Reading a nanobody interface with ComFB, swap by swap

The target is the late competence development protein ComFB from Pseudomonadota, possibly just one domain of it: MSVLEQIHNHHEGEVVEAIARHLKDHPGFAGDADVLGDIACLALNRLPPRYIRHSVDYAFYRSEQERLETARAIEEAVQYAFAFVTRREPR

The starting binder is a nanobody: EVQLVESGGGLVQPGGSLRLSCAASGGTYRIYGLGWFRQAPGKEREFVAAIFILSGVTAYADSVKGRFTISADNSKNTAYLQMNSLKPEDTAVYYCAKIGVLFRFDWGQGTLVTVSS

The predicted pose of the binder on its target:
């Protein structure tokens, strides 16, 4: 059994939700799994790596300040990813 | 392994309504959203609607806005698609999709909707 199948990035759920909130500004992206996957990948790669097996432990130990800072970082990473993808012009 | 079960398809007259259901069950998978795609004969599968489980944010294809409404029961990992003012061009097999990280879609088996004029 692959160890990679047992771990996940702690930020992934919040990144997906942040991307969803931006879809109203990019309505052509909503069904485009490749573009949305690229955006998610770009955003996750701009965040500190937080790979975990037991996400409950990390959720219990974050301070309110750390939660707010993380939410801000996620929003900034997603904004960057959307800007990056939209600047890559099709020909 | 996650299983997707669609239901609610059938034959309906133009102007009519149907409600589709999609239940996701099984496994320990993280499900971040549920959605609907459709495929008419000889055409490519196209996006219809999606709902994201934590936020409740919805997205719709332009061709169905104002006529279709997606909703969710998060306690059951179930999404519903209310289809109103149906037109013959809505005839298709409707597929439920699970939305995972990196927006990989896992598909159900589909339910046929026929709108006959």
């Amino acid at each position: 059994m692959s160890v990679l199948e047992q771990i996940h990035n702690h930020h992934e759920g919040e990144v997906v939700e942040a991307i969803a909130r931006h879809l109203k500004d990019h309505p052509g992206f909503a069904g485009d799994a490749d573009v949305l996957g690229d955006i998610a990948c770009l955003a996750l790669n701009r965040l500190p790596p937080r790979y975990i097996r037991h996400s409950v432990d990390y959720a219990f130990y974050r301070s309110e300040q750390e939660r707010l800072e993380t939410a801000r970082a996620i929003e900034e990473a997603v904004q960057y990813a959307f800007a990056f993808v939209t600047r890559r012009e099709p020909r | 392994e996650v299983q997707l079960v669609e239901s609610g398809g059938g034959l309906v007259q133009p102007g009519g309504s149907l409600r589709l259901s999609c239940a996701a069950s099984g496994g320990t998978y993280r499900i971040y959203g549920l959605g609907w795609f459709r495929q008419a004969p000889g055409k490519e599968r196209e996006f219809v609607a999606a709902i994201f489980i934590l936020s409740g944010v919805t997205a719709y294809a332009d061709s169905v806005k104002g006529r279709f409404t997606i909703s969710a029961d998060n306690s059951k990992n179930t999404a519903y698609l209310q289809m109103n003012s149906l037109k013959p061009e809505d005839t298709a097999v409707y597929y439920c999709a699970k939305i995972g990280v990196l927006f990989r879609f896992d598909w159900g088996q589909g339910t046929l909707v026929t709108v006959s004029s």

The site is mostly helical. One stretch of the target carries acidic E12, E14 and E17 alongside G13, V16, I19, A20, R21 and L23, with H8 on a nearby strand. Another, from A30 to C41, offers mainly small or nonpolar residues. The nanobody meets them with its three CDR loops and framework residue F47. Numbering is sequential along each chain, not by an antibody scheme, and every swap is in the binder. All structures and binding effects here, however plausible, are computed rather than measured.

Q: Round 1 makes S55E in CDR2, where serine hydrogen-bonds to target E17 through both backbone and side chain. For predicted binding, is this an upgrade or a downgrade?

A: Neither; a sideways move, and serine stays. Glutamate keeps the backbone bond but puts like charges close together. The cost may be small because the backbone bond matters more.

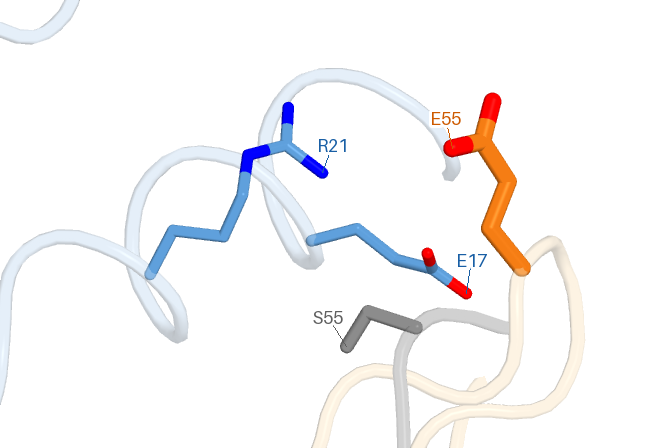
S55E with target E17 and R21; close-ups show the old side chain in gray, the new in orange and target residues in blue. Here and below, any dashes link polar atoms that lie close in one sampled model; a bond that most other predictions lack is treated as absent in the text.

Q: Suppose someone swaps in L54R, where the CDR2 leucine rests against target E17 and bonds to it through the backbone. Would that be a predicted upgrade?

A: Yes, and it is kept. Arginine preserves both contacts, and binder R30 now leans on target E12. No salt bridge appears at 54, but positive charge probably suits this acidic stretch.

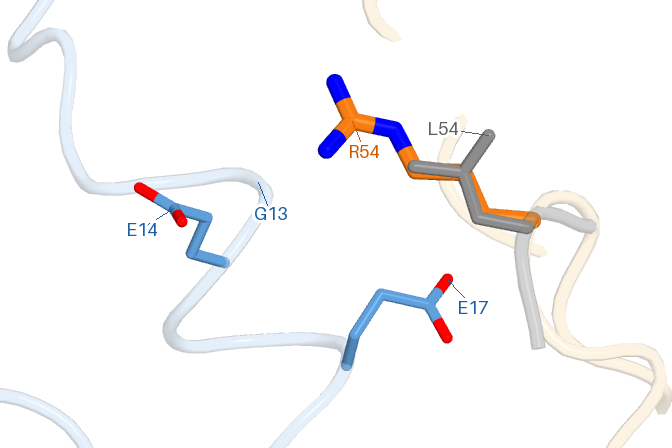
L54R with target G13, E14 and E17.

Q: Round 3 pairs R54Y, beside target E17, with F105I in CDR3, where phenylalanine touches target A33. How would you characterise the expected effect on binding?

A: Unfavourable, and the pair is dropped. The variant cannot be placed reliably on the target. Lost charge or a poorly fitting branched isoleucine could be responsible, but the two cannot be separated.

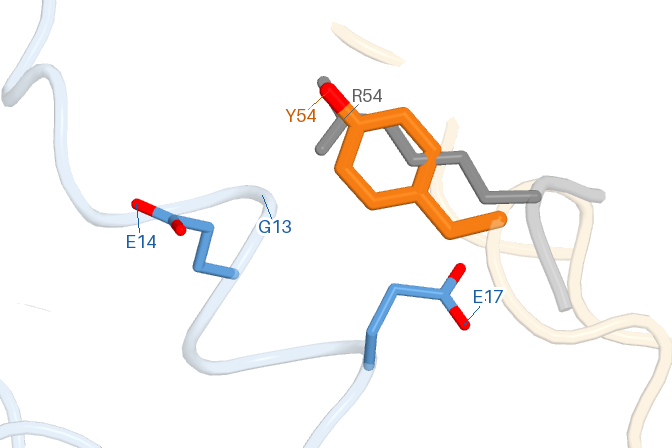
R54Y, laid onto the earlier pose, with target G13, E14 and E17.

Q: V101P replaces a CDR3 valine that lies against target E12. How does it fare against the best design so far?

A: It is predicted to fare better and is carried forward. Proline still touches E12. Binder Y29 gains a hydrogen bond to target H8, while R30 sits less snugly against E12. Proline restricts the backbone, so it may hold CDR3 in a useful shape.

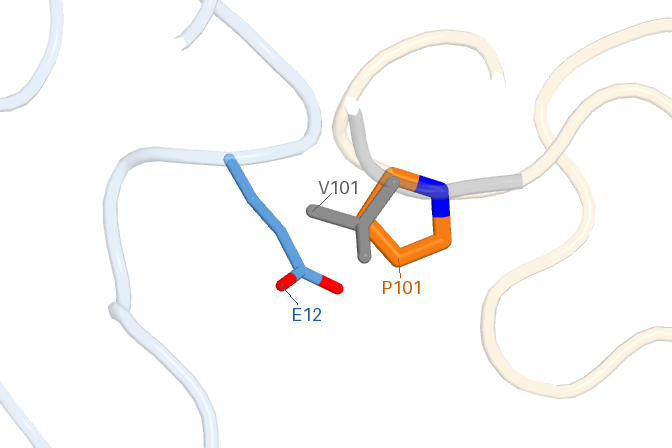
V101P with target E12.

Q: Round 5 combines Y32K and L102I. The CDR1 tyrosine hydrogen-bonds to target E12 and covers E12, G13 and V16; the CDR3 leucine meets target A40 and C41. Upgrade or downgrade?

A: A large predicted downgrade, so both are discarded. No trustworthy binding arrangement emerges. Lysine could complement E12 but lacks a flat ring, and isoleucine branches closer to the backbone than leucine. Either might spoil the fit.

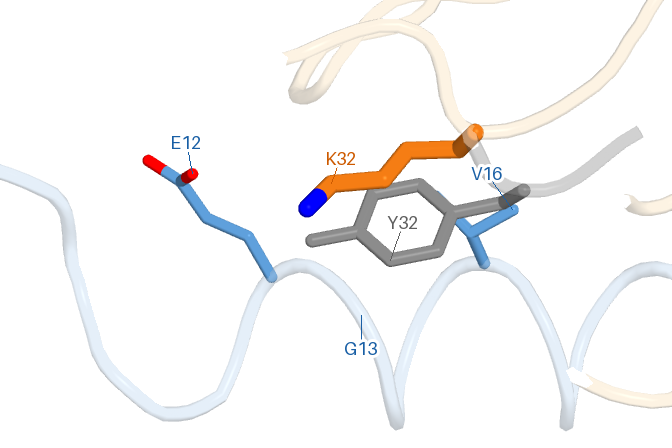
Y32K with target E12, G13 and V16.

Q: Suppose R54L restores leucine where arginine touches target E17 and makes a backbone bond to it. Would that upgrade modelled binding?

A: No, it is a downgrade, and arginine stays. The E17 contacts survive and binder F37 reaches target G31, but the Y29 bond to H8 and the P101 contact with E12 disappear. Both directions of this swap favour arginine, consistent with a benefit from its charge.

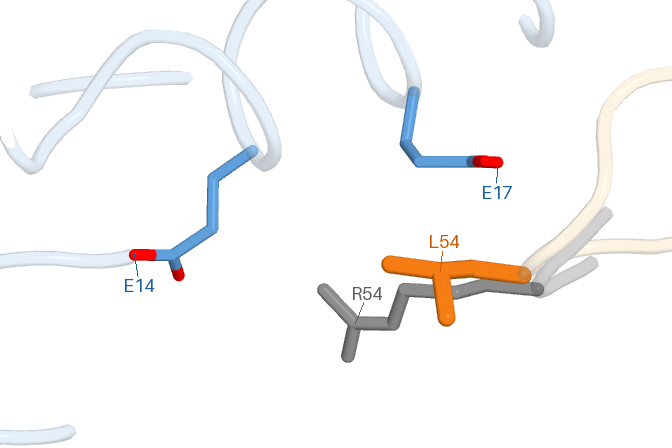
R54L with target E14 and E17.

Q: In the best design so far, CDR1 residue R30 rests on target H8 and forms a salt bridge with target E12. What effect does R30Q have?

A: Unfavourable: predicted binding suffers, so R30 remains. Glutamine only grazes H8 and E12, and the Y29 bond to H8 is lost. A shorter, neutral side chain probably cannot replace the charge pairing.

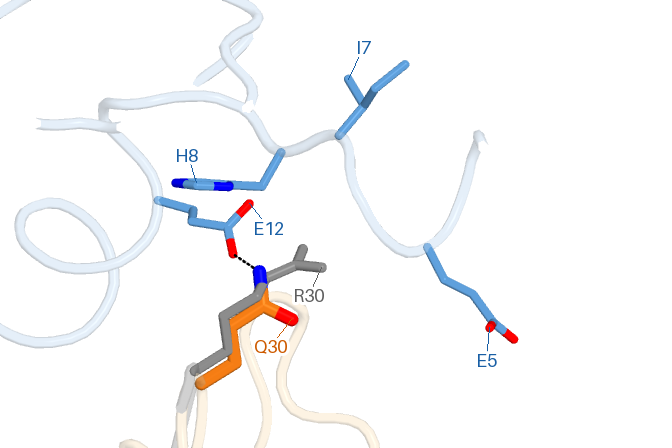
R30Q with target E5, I7, H8 and E12.

Q: Round 8 makes F52Y in CDR2, where the ring covers target V16, A20 and L23, together with F105L, over target A33. How does the pair fare?

A: It fares better in the prediction, and both swaps are kept. Each new residue retains its predecessor's partners, and binder F103 adds a contact with target G37. Nonpolar surfaces may fit together more closely, though this round alone cannot credit either swap.

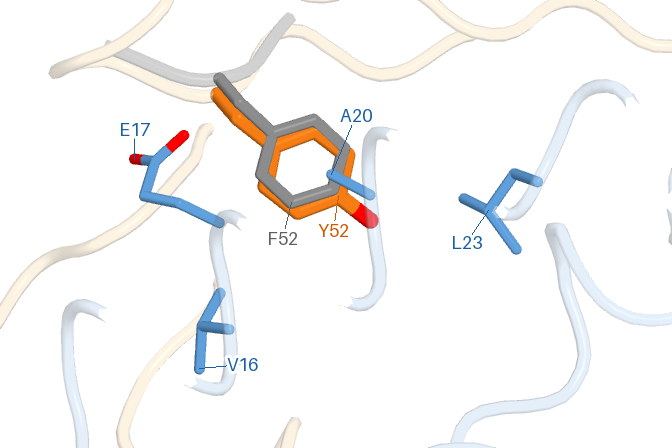
F52Y with target V16, E17, A20 and L23.

Q: Y32S puts serine in place of the tyrosine that bonds to target E12 and spans G13 and V16. Is it an upgrade or a downgrade?

A: A large predicted downgrade, and it is set aside. Serine touches only V16, and binder L102 loses target A40. Its hydroxyl seems to be of little use without the ring to carry it out to E12.

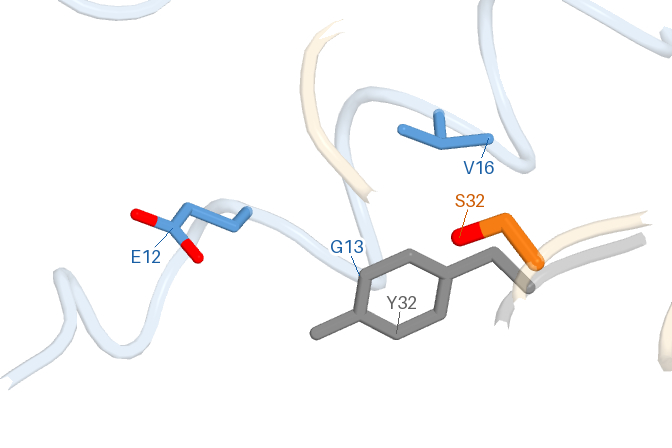
Y32S with target E12, G13 and V16.

Q: CDR3 residue F103 nestles among target V16, I19, L36, G37 and A40. Would swapping in F103Y be an upgrade?

A: No, predicted binding is far worse, and phenylalanine stays. The variant finds no dependable position on the target. This nonpolar pocket probably offers neither room nor a hydrogen-bond partner for the added hydroxyl.

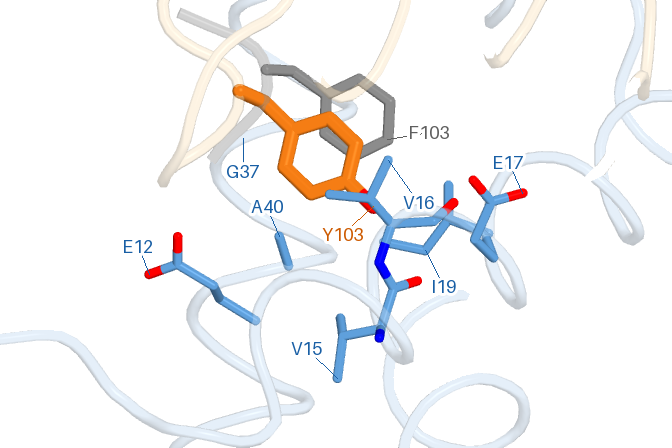
F103Y, laid onto the earlier pose, with target E12, V15, V16, E17, I19, G37 and A40.

Q: Round 11 pairs I31L, at a CDR1 position without steady target contact, with V57I, at a CDR2 position touching target A20 and R21. What is the effect?

A: Neutral: expected binding is about the same, and neither is adopted. L31 makes no lasting contact either, and I57 keeps the same partners. These similar side chains apparently offer the target nothing new.

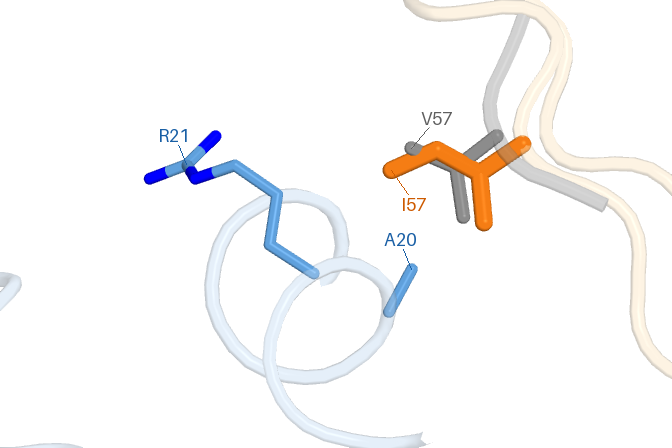
V57I with target A20 and R21.

Q: Round 12 combines Y52F, over target V16, A20 and L23, with L102G, where leucine meets target A40 and C41. How does this variant fare?

A: It is predicted to fare worse and is not kept. F52 holds the same partners, but glycine merely brushes V16, A33, G37 and A40, and binder F103 loses G37 and A40. Removing leucine may leave a gap and loosen CDR3.

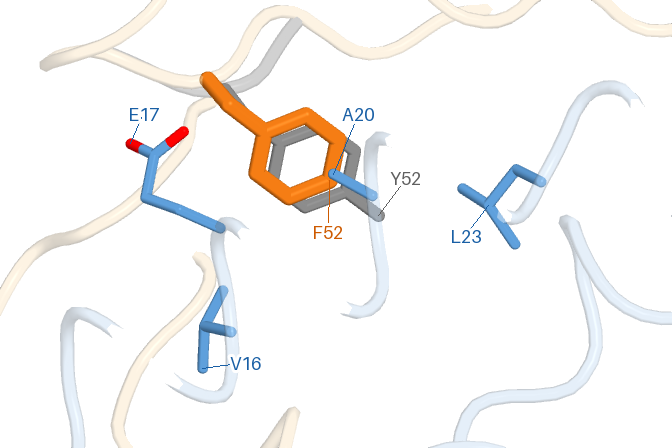
Y52F with target V16, E17, A20 and L23.

Q: Now Y52F comes alone, again over target V16, A20 and L23. Upgrade or downgrade?

A: Neither; predicted binding moves sideways, and tyrosine stays. The ring keeps its partners, so the hydroxyl looks dispensable. This points to L102G for the loss in round 12 and F105L for the gain in round 8. F103 again loses G37 and A40, so those contacts explain neither result well.

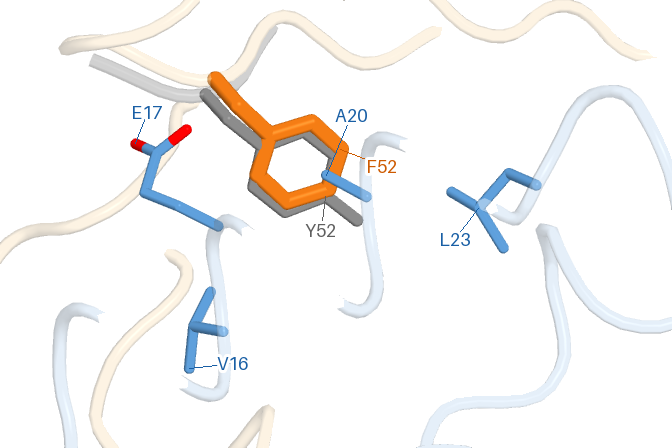
Y52F alone, with target V16, E17, A20 and L23.

Q: Suppose Y32G removes the side chain that bonds to target E12 and lies across G13 and V16. Would that be an upgrade?

A: No, a large predicted downgrade, and it is dropped. No convincing complex is modelled. Glycine offers neither surface nor a side-chain hydrogen bond, and it may also make CDR1 floppier.

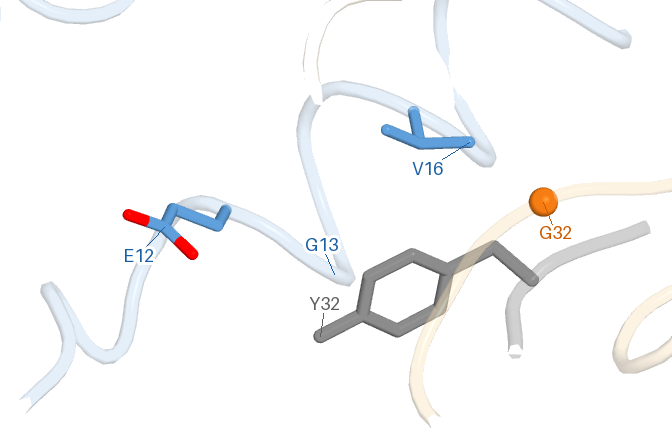
Y32G with target E12, G13 and V16.

Q: R30M replaces the arginine that touches target H8 and pairs with target E12. How would you characterise its effect?

A: Unfavourable in the prediction, so arginine is retained. Methionine still rests on H8 but cannot make the salt bridge. Taken with glutamine, this suggests that position 30 needs charge as well as length.

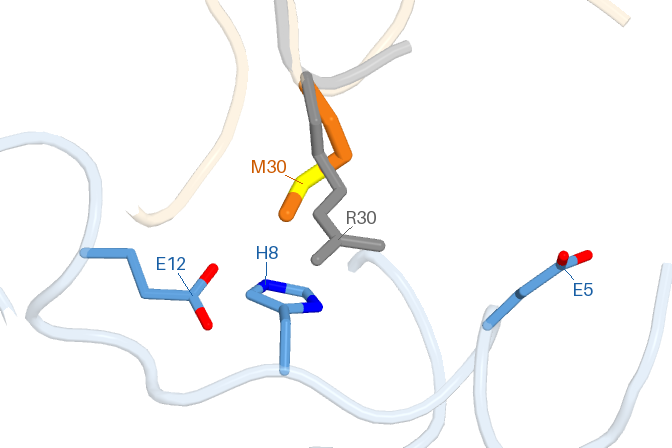
R30M with target E5, H8 and E12.

Q: V57E places glutamate where valine touches target A20 and R21. How does it compare with the best design so far?

A: It is predicted to fare far worse and is discarded. Glutamate forms a salt bridge with R21 but also comes near negative E17, and the binder shifts. Binder Y52 trades L23 for E17, F47 loses G31, and R30 loses its bridge to E12. The new ion pair apparently cannot repay the repulsion and disrupted fit.

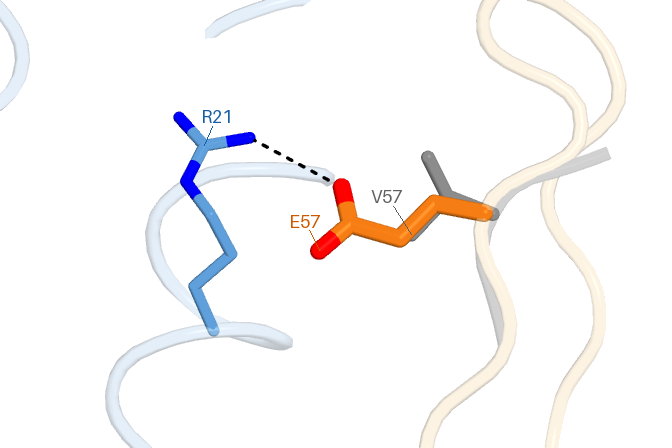
V57E with target R21, the old binder laid onto the new pose.

Q: Y32Q offers glutamine in place of the tyrosine that bonds to target E12 and covers G13 and V16. Upgrade or downgrade?

A: A predicted downgrade, and tyrosine remains. Glutamine touches only V16. The loss is milder than with serine or glycine, perhaps because it fills more of the ring's space.

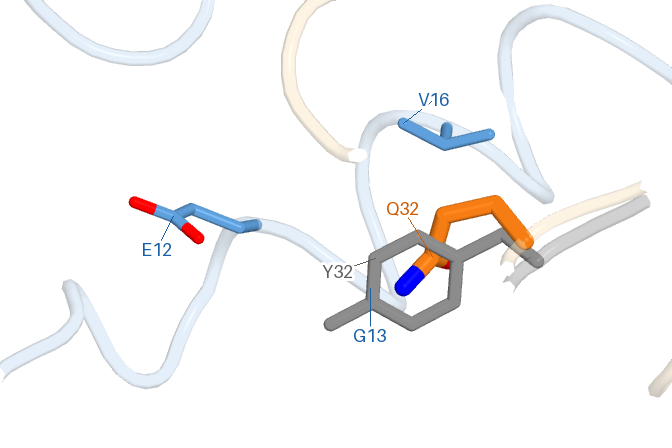
Y32Q with target E12, G13 and V16.

The best design overall comes from round 8 and carries F52Y, L54R, V101P and F105L. It is predicted to bind far better than the start, with moderate confidence in the modelled interface.

Its sequence is: EVQLVESGGGLVQPGGSLRLSCAASGGTYRIYGLGWFRQAPGKEREFVAAIYIRSGVTAYADSVKGRFTISADNSKNTAYLQMNSLKPEDTAVYYCAKIGPLFRLDWGQGTLVTVSS

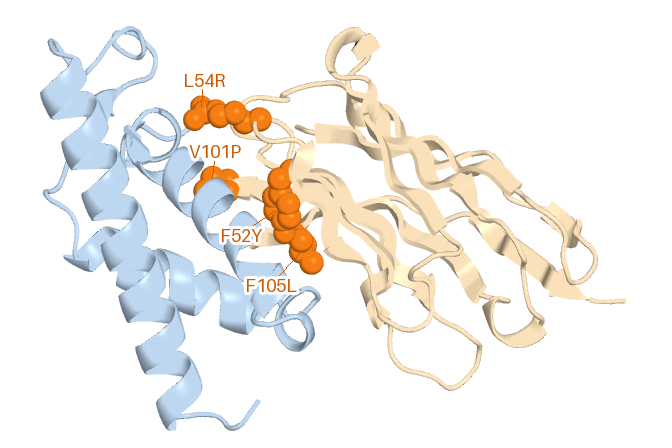
The final complex, with the target pale blue, the binder pale orange and side chains that differ from the start as orange spheres.

What does ComFB want from a binder? The predictions favour nonpolar contact flanked by positive charge. Binder F103 fills the pocket around target V16, I19 and L36, supported by leucine at 102 against A40 and C41 and leucine at 105 over A33. Position 52 takes either phenylalanine or tyrosine, 57 suits valine or isoleucine, and proline is preferred to valine at 101. On the acidic side, the predictions favour Y32 for its ring and its bond to target E12, R30 for its salt bridge to E12, and R54 beside E17.

They argue against shrinking Y32 or L102, adding a hydroxyl to F103, and removing the charge at 30 or 54. Negative charge is tolerated without gain at 55 but is best avoided at 57, even with target R21 within reach.